Side-chain replacements in a nanobody against a PepSY domain-containing protein

The target was a PepSY domain-containing protein from Cyanophyceae.

Target sequence: MDLIRQFSYFLVGIVLMEMTFTAAIARGNDRDVTPQEQQRIVQTLNAMGCRSFDDAEYDIDKRRFEIDDAVCADGREYEIYLNSDYQVIKKEPED

Starting nanobody, numbered sequentially along the chain: QVQLVESGGGLVQPGRSLRLSCAASGYIFSFYKMAWYRQAPGKQRELVASIYSNGITKYADSVKGRFTISRDNGKNTVYLQMNSLKPEDTAVYYCNVRKEKYWGQGTQVTVSS

Co-folded model of the target and the binder:
């Protein structure tokens, strides 16, 4: 009679499912920008003709700033990436 | 560090107007998009209107022509002028900045006879 062994397999399976749910939380690898970083980002965006954005964060793994929904002189929205020296790496239209 | 405080809600009859305000502090308001969301009981929170610092606005279809979003960067304040109110506009209205990161506590709008 192996009912105890069957319960052990069910308990292990449940724990594994819960661990897979928590793995999605580890995808958050951004930190908030500091007030000083925010000023530098704004200066850079103004110099390239972008006057507004929805959010700015720092991606720790990629060592770059990510600016969402930046609105530039053509009235379009862009995702903009800056390196740690505040140089534009990439400017992609947002859909 | 960021605080958003909504005000201006209330109970009004259909066809009337309300003006909502959201005062922001601890934040450089003038460069960020700001938005109004609403949530009726038992429903998902939905976008009502958004405004960029350069004056570009977007509206939900259900409020176009009736609601106007505006901002005063000197006062760190965003407004929602709500005209021709209908019972289906009844909800808690939330101010939002930085996508989904910062929310006010909400202000109740009730449109009922």
């Amino acid at each position: 009679m192996d009912l105890i062994r069957q319960f052990s397999y069910f308990l292990v399976g449940i724990v594994l499912m819960e661990m897979t749910f928590t793995a999605a939380i580890a995808r958050g690898n951004d930190r908030d920008v500091t007030p000083q970083e925010q000023q530098r980002i704004v200066q850079t965006l103004n110099a390239m003709g972008c006057r507004s954005f929805d959010d700015a964060e720092y991606d720790i793994d990629k060592r770059r700033f990510e600016i969402d929904d930046a609105v530039c002189a053509d009235g379009r929205e862009y995702e903009i990436y800056l390196n740690s020296d505040y140089q534009v790496i990439k400017k992609e239209p947002e859909d | 560090q960021v605080q958003l405080v909504e005000s201006g809600g209330g109970l009004v009859q259909p066809g009337r107007s309300l003006r909502l305000s959201c005062a922001a502090s601890g934040y450089i308001f003038s460069f960020y998009k700001m938005a109004w969301y609403r949530q009726a009981p038992g429903k998902q929170r939905e976008l009502v209107a958004s405004i960029y610092s350069n004056g570009i606005t977007k509206y939900a279809d259900s409020v176009k022509g009736r609601f106007t979003i505006s901002r005063d960067n000197g006062k760190n304040t965003v407004y929602l002028q709500m005209n021709s109110l209908k019972p289906e506009d009844t909800a808690v209205y939330y101010c939002n900045v930085r996508k989904e990161k910062y929310w006010g506590q909400g202000t109740q709008v009730t449109v009922s006879s």

All structures and effects on binding were computed, not measured, and reflect a model's judgment of the interface.

The first candidate combined Y32K in CDR1 with S53T in CDR2 and was a poorer predicted binder than the starting design, the initial baseline. Binder Y32 had rested against target Q38, F53, D54 and D55, while binder S53 had hydrogen-bonded to target S52 and the backbone of target R51. The model could not place the candidate reliably, so neither replacement could be singled out.

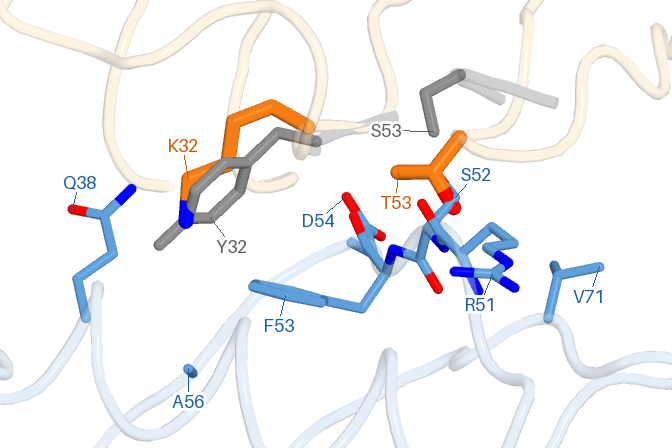
Y32K and S53T overlaid on the earlier pose near target Q38, R51, S52 and F53, with old side chains gray, new ones orange and target residues blue. Throughout, dashed lines are the polar contacts of just the one model drawn; the description keeps to bonds found in a majority of the models.

Pairing Y32L with R98A in CDR3 was predicted to be tolerated. Binder R98 had formed salt bridges with target D32 and D55 and a hydrogen bond to the backbone of target A56. Alanine only grazed target D54 and D55, and the leucine retained packing with target F53 alone. Neither original side chain appeared essential, but without a gain the baseline stayed.

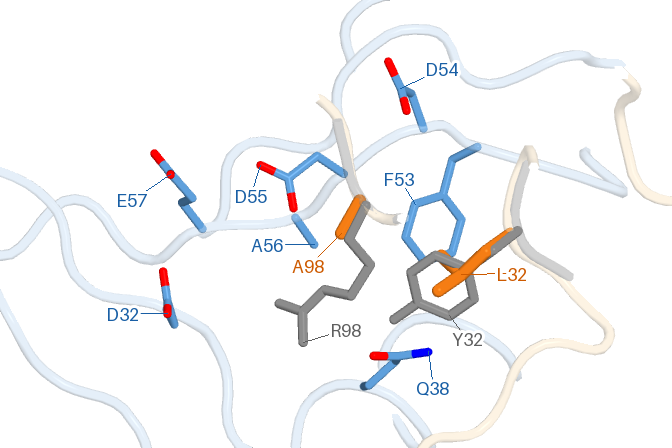
Y32L and R98A beside target D32, F53, D54 and D55.

F31M, in CDR1, was predicted to be harmless. Like phenylalanine, methionine lay against target V42 and F53, and it also reached target R51. The backbone hydrogen bonds to target S52 and F53 persisted, suggesting that a flexible hydrophobic chain could stand in for the ring.

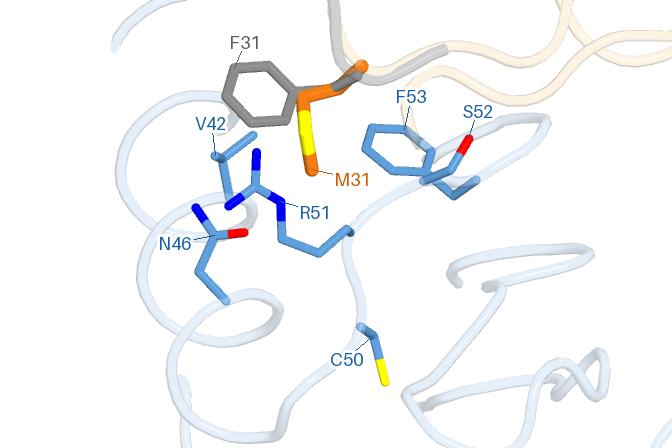
F31M among target V42, R51, S52 and F53.

On its own, R98Y underperformed in silico. Tyrosine could not reproduce the arginine's salt bridges to target D32 and D55, and no dependable pose emerged. Since alanine had been tolerated here alongside Y32L, lost charge seemed an incomplete explanation. A bulky, rigid ring may have fitted this acidic patch poorly.

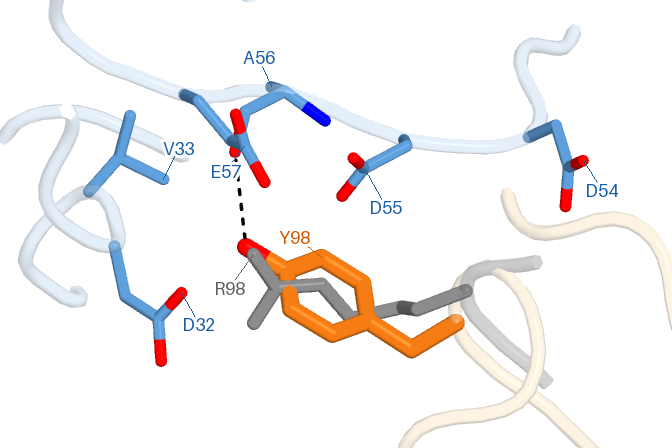
R98Y near target D32, D55, A56 and E57.

With Y32S and K33Y in CDR1, the nanobody was less likely to bind, by the model. Binder K33 had made a salt bridge with target D54 and paired its backbone with that of target F53. The replacements removed both that positive charge and the neighboring ring at position 32. Either loss could have mattered, and the new contacts were too uncertain to read.

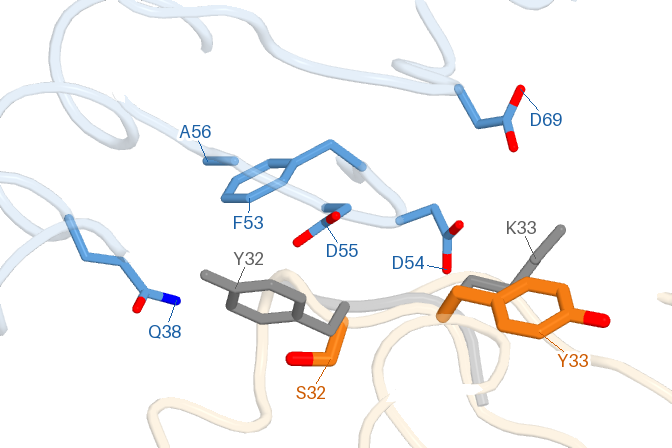
Y32S and K33Y with target Q38, F53, D54 and D55.

S53Q together with R98H was predicted to be damaging. Glutamine may have been too long for the spot where serine had bonded to target R51 and S52, and the mostly neutral histidine offered little charge to target D32 and D55. These remained inferences, as the model settled on no clear arrangement.

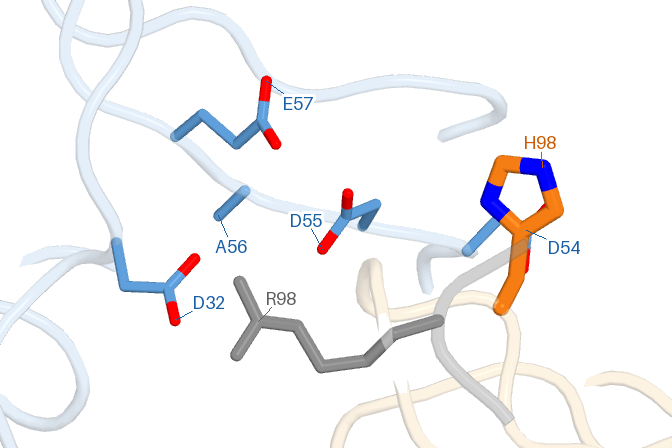
R98H superimposed on the earlier pose beside target D32, D55 and E57.

A candidate carrying Y52N in CDR2 and R98N was a poorer predicted binder. Binder Y52 had covered target S52 and V71 and hydrogen-bonded to target E77. Short, neutral amides replaced both this ring and the CDR3 arginine, but without a trustworthy complex their effects could not be separated.

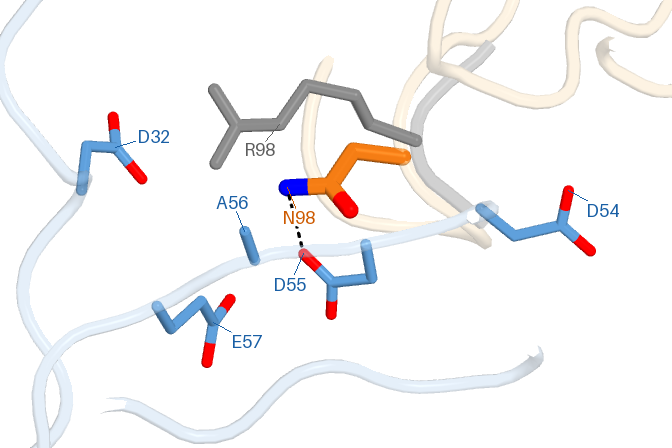
R98N near target D32, D54, D55 and A56.

Y52K left the nanobody about as likely to bind, by the model. Lysine traded the ring's packing for salt bridges with target D54 and E77, and binder Y102 gained a hydrogen bond to target D32. Meanwhile binder K58 lost its salt bridge to target E77, and binder S53 and K99 lost backbone hydrogen bonds to target S52 and D54, respectively. Gains and losses apparently balanced, and the replacement was not kept.

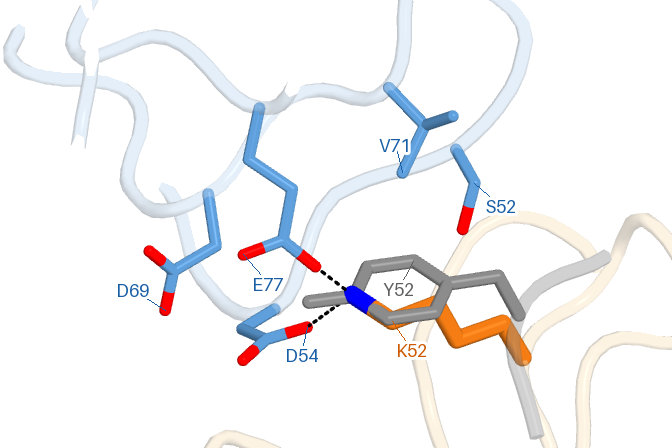
Y52K among target S52, D54, V71 and E77.

Combining Y32S with K99Y in CDR3 was predicted to be harmful. Binder K99 had lain along target D54, D55 and D68, forming a salt bridge with the last. Tyrosine plausibly suited these carboxylates less well, although the pose was unresolved and the loss of the ring at position 32 may have contributed.

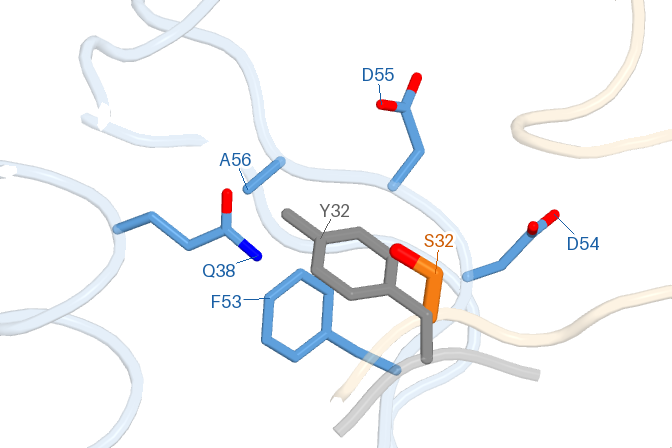
Y32S beside target Q38, F53, D54 and D55.

The pairing of K33Y and R98N underperformed in silico. It removed the positive groups that had engaged target D54, D32 and D55, and the model found no convincing placement. A weaker charge match to this acidic surface was one possible cause.

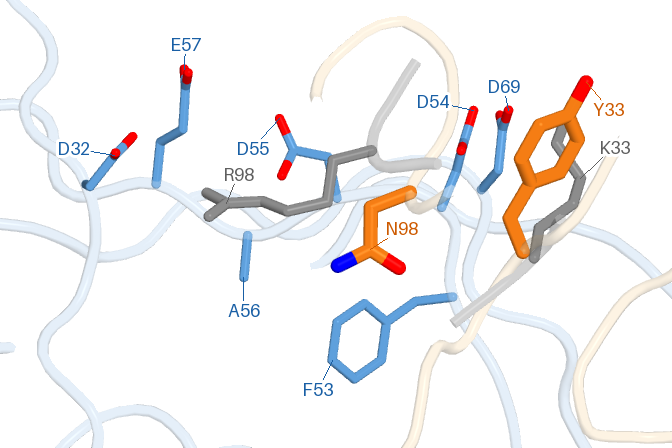
R98N and K33Y laid onto the earlier pose near target D32, F53, D54 and D55.

Y52S and N54V, both in CDR2, were predicted to be tolerated. Serine gave up the tyrosine's contacts apart from a light touch on target S52. Valine settled against target R51, which asparagine had only brushed, and binder Y32 gained a hydrogen bond to target Q38. The new contacts may have offset the missing ring, and the baseline was unchanged.

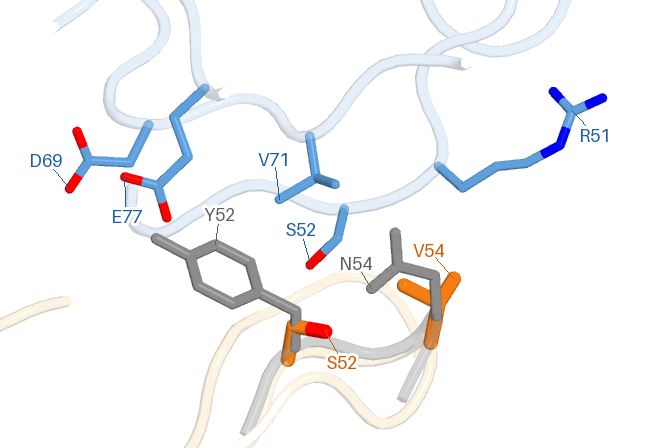
Y52S and N54V with target R51, S52, V71 and E77.

Introducing Y32E and R98T made binding less likely, by the model. Glutamate brought a negative charge to a position that had adjoined target D54 and D55, while threonine removed a positive one nearby. No reliable structure confirmed it, but repulsion could explain why this pair fared worse than leucine and alanine at the same positions.

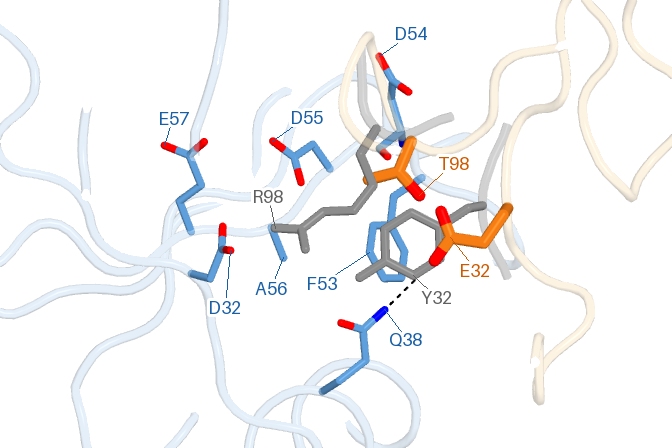
Y32E and R98T near target D32, Q38, D54 and D55.

F31S with I56F in CDR2 performed on a par with the baseline in silico. Serine lost contact with target V42 but still met target F53 and preserved the backbone hydrogen bonds, so much of position 31's role seemed to lie in its main chain. Binder position 56 stayed at the fringe, skimming target V71 before and both V71 and E77 afterward.

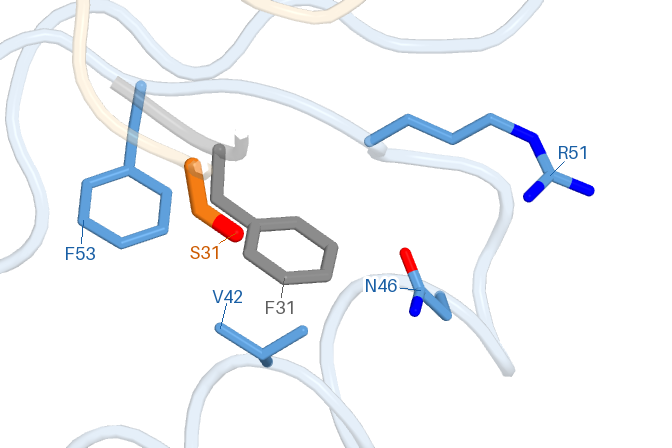
F31S beside target V42, N46, R51 and F53.

The candidate with F31M and S53P was a poorer predicted binder. Because F31M alone had been harmless, suspicion fell on proline, which lacks both the hydroxyl and the backbone NH that serine could offer target R51 and S52. The model gave no firm pose in which to check this.

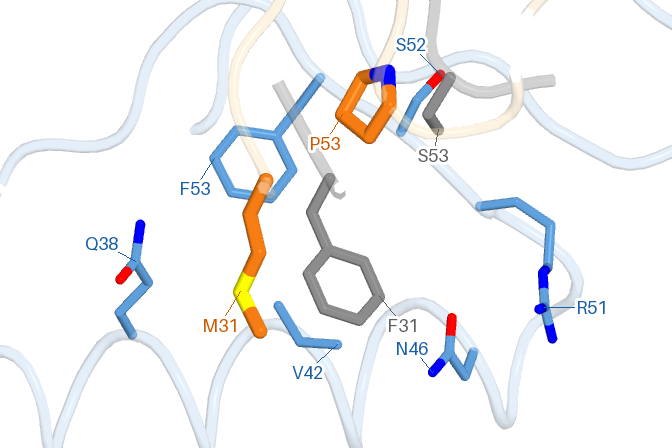
F31M and S53P with target V42, R51, S52 and F53.

Y27F in CDR1 together with Y52F outperformed the starting design in silico, and this candidate became the baseline. Binder F52 kept the packing against target S52 and V71 without the hydrogen bond to target E77. Binder F27 lightly touched target Q38, where tyrosine had made no steady contact. Elsewhere, binder I28 gained packing with target Q39 and binder Y102 bonded to target D32, while binder Y32 lost its packing with target D55. The hydroxyl at position 52 thus looked dispensable, though the gain could not be assigned to either replacement alone.

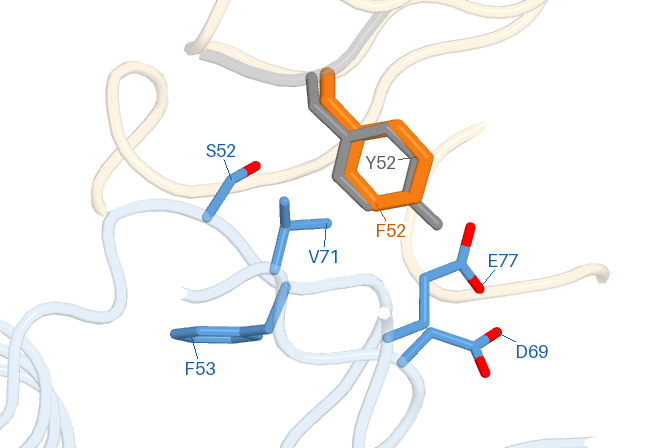
Y52F among target S52, F53, D69, V71 and E77.

On this baseline, R98K was predicted to be strongly advantageous and was carried forward. Lysine retained the salt bridge to target D32 and the packing against target D55, but gave up the salt bridge to D55 and the hydrogen bond to target A56. Binder K101 also regained a salt bridge with target D32 that had been present in the starting design. The slimmer cation may have left its neighbor more room, but the contacts did not fully explain so large a gain.

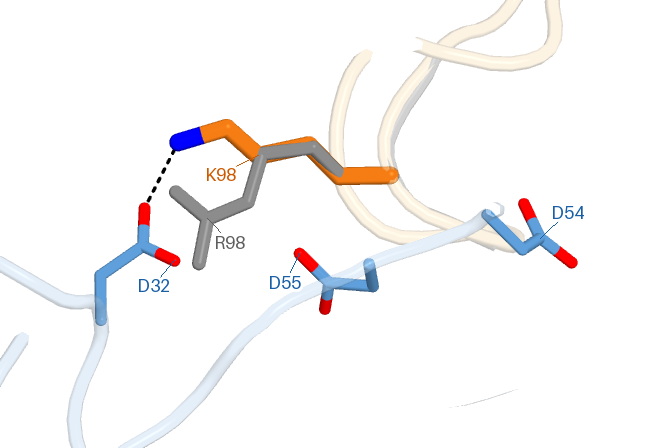
R98K near target D32, D54 and D55, with the old binder laid onto the new pose.

I28L in CDR1 plus K58R in CDR2 gave a far poorer predicted binder, and both were discarded. Leucine kept the contacts with target Q38 and Q39 but lost isoleucine's packing against target V42. Arginine just reached target E77, whereas lysine had no stable contact in this baseline. Binder Y32 gained contacts with target Q38 and D54. Isoleucine's branching may have fitted the target helix better, though these modest shifts left the size of the drop unexplained and K58R could not be excluded.

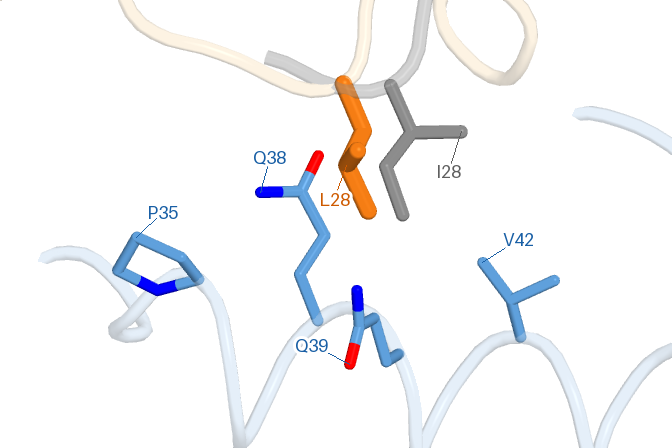
I28L beside target P35, Q38, Q39 and V42.

Adding F31Y and N54V made the nanobody far more likely to bind, by the model, and both were kept. Valine packed against target R51, S52 and V71, where asparagine had only skimmed the latter two. Tyrosine preserved the backbone hydrogen bonds and the packing with target V42, R51 and F53, while losing the packing that phenylalanine had in this baseline with target L45, N46 and S52. Closer nonpolar contact at position 54 was a plausible contributor, but neither replacement was tested alone, and N54V had brought no net gain alongside Y52S.

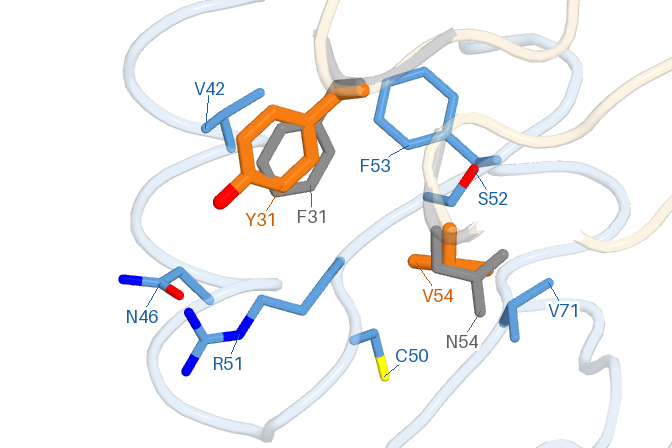
F31Y and N54V among target V42, R51, S52, F53 and V71.

The best design overall carried Y27F, F31Y, Y52F, N54V and R98K and was a far better predicted binder than the start, with a confidently modelled interface.

Final sequence: QVQLVESGGGLVQPGRSLRLSCAASGFIFSYYKMAWYRQAPGKQRELVASIFSVGITKYADSVKGRFTISRDNGKNTVYLQMNSLKPEDTAVYYCNVKKEKYWGQGTQVTVSS

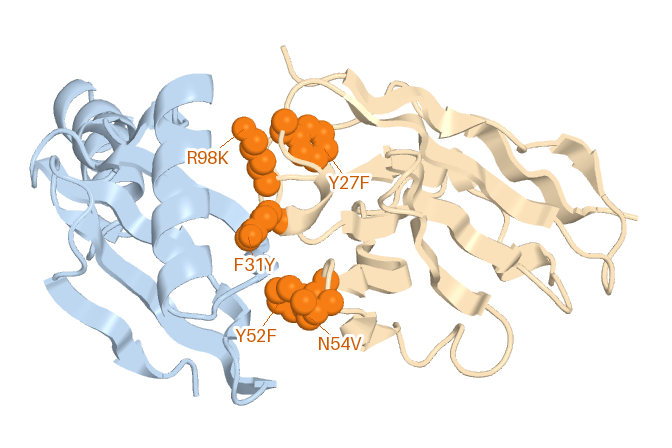
The whole final complex, with the target pale blue, the binder pale orange and side chains that differ from the start as orange spheres.

For this target, the predictions favored positive side chains facing the acidic strands. Binder K33 met target D54, binder K98 met target D32, binder K99 met target D68, and binder K101 met target D32, D55 and E57, with binder Y102 adding a hydrogen bond to target D32. Lysine in place of arginine at position 98 was the only gain traced to a single replacement.

Beside these charges, the predictions favored nonpolar packing around a set of backbone hydrogen bonds. Binder I28 and Y31 lay against the target helix at V42, binder Y32 covered target Q38 and F53, and the main chain of binder positions 31 and 33 paired with target F53. In CDR2, the preferred combination placed phenylalanine at 52 and valine at 54 over target S52 and V71, with a small, hydrogen-bonding serine between them. Binder positions 31 and 52 accepted varied side chains.

The predictions argued against tyrosine at binder position 98. With less certainty, because the replacements came in pairs, they also argued against replacing binder S53, exchanging K33 or K99 for tyrosine, putting a charged or small polar residue at 32, putting histidine, asparagine or threonine at 98, and combining I28L with K58R.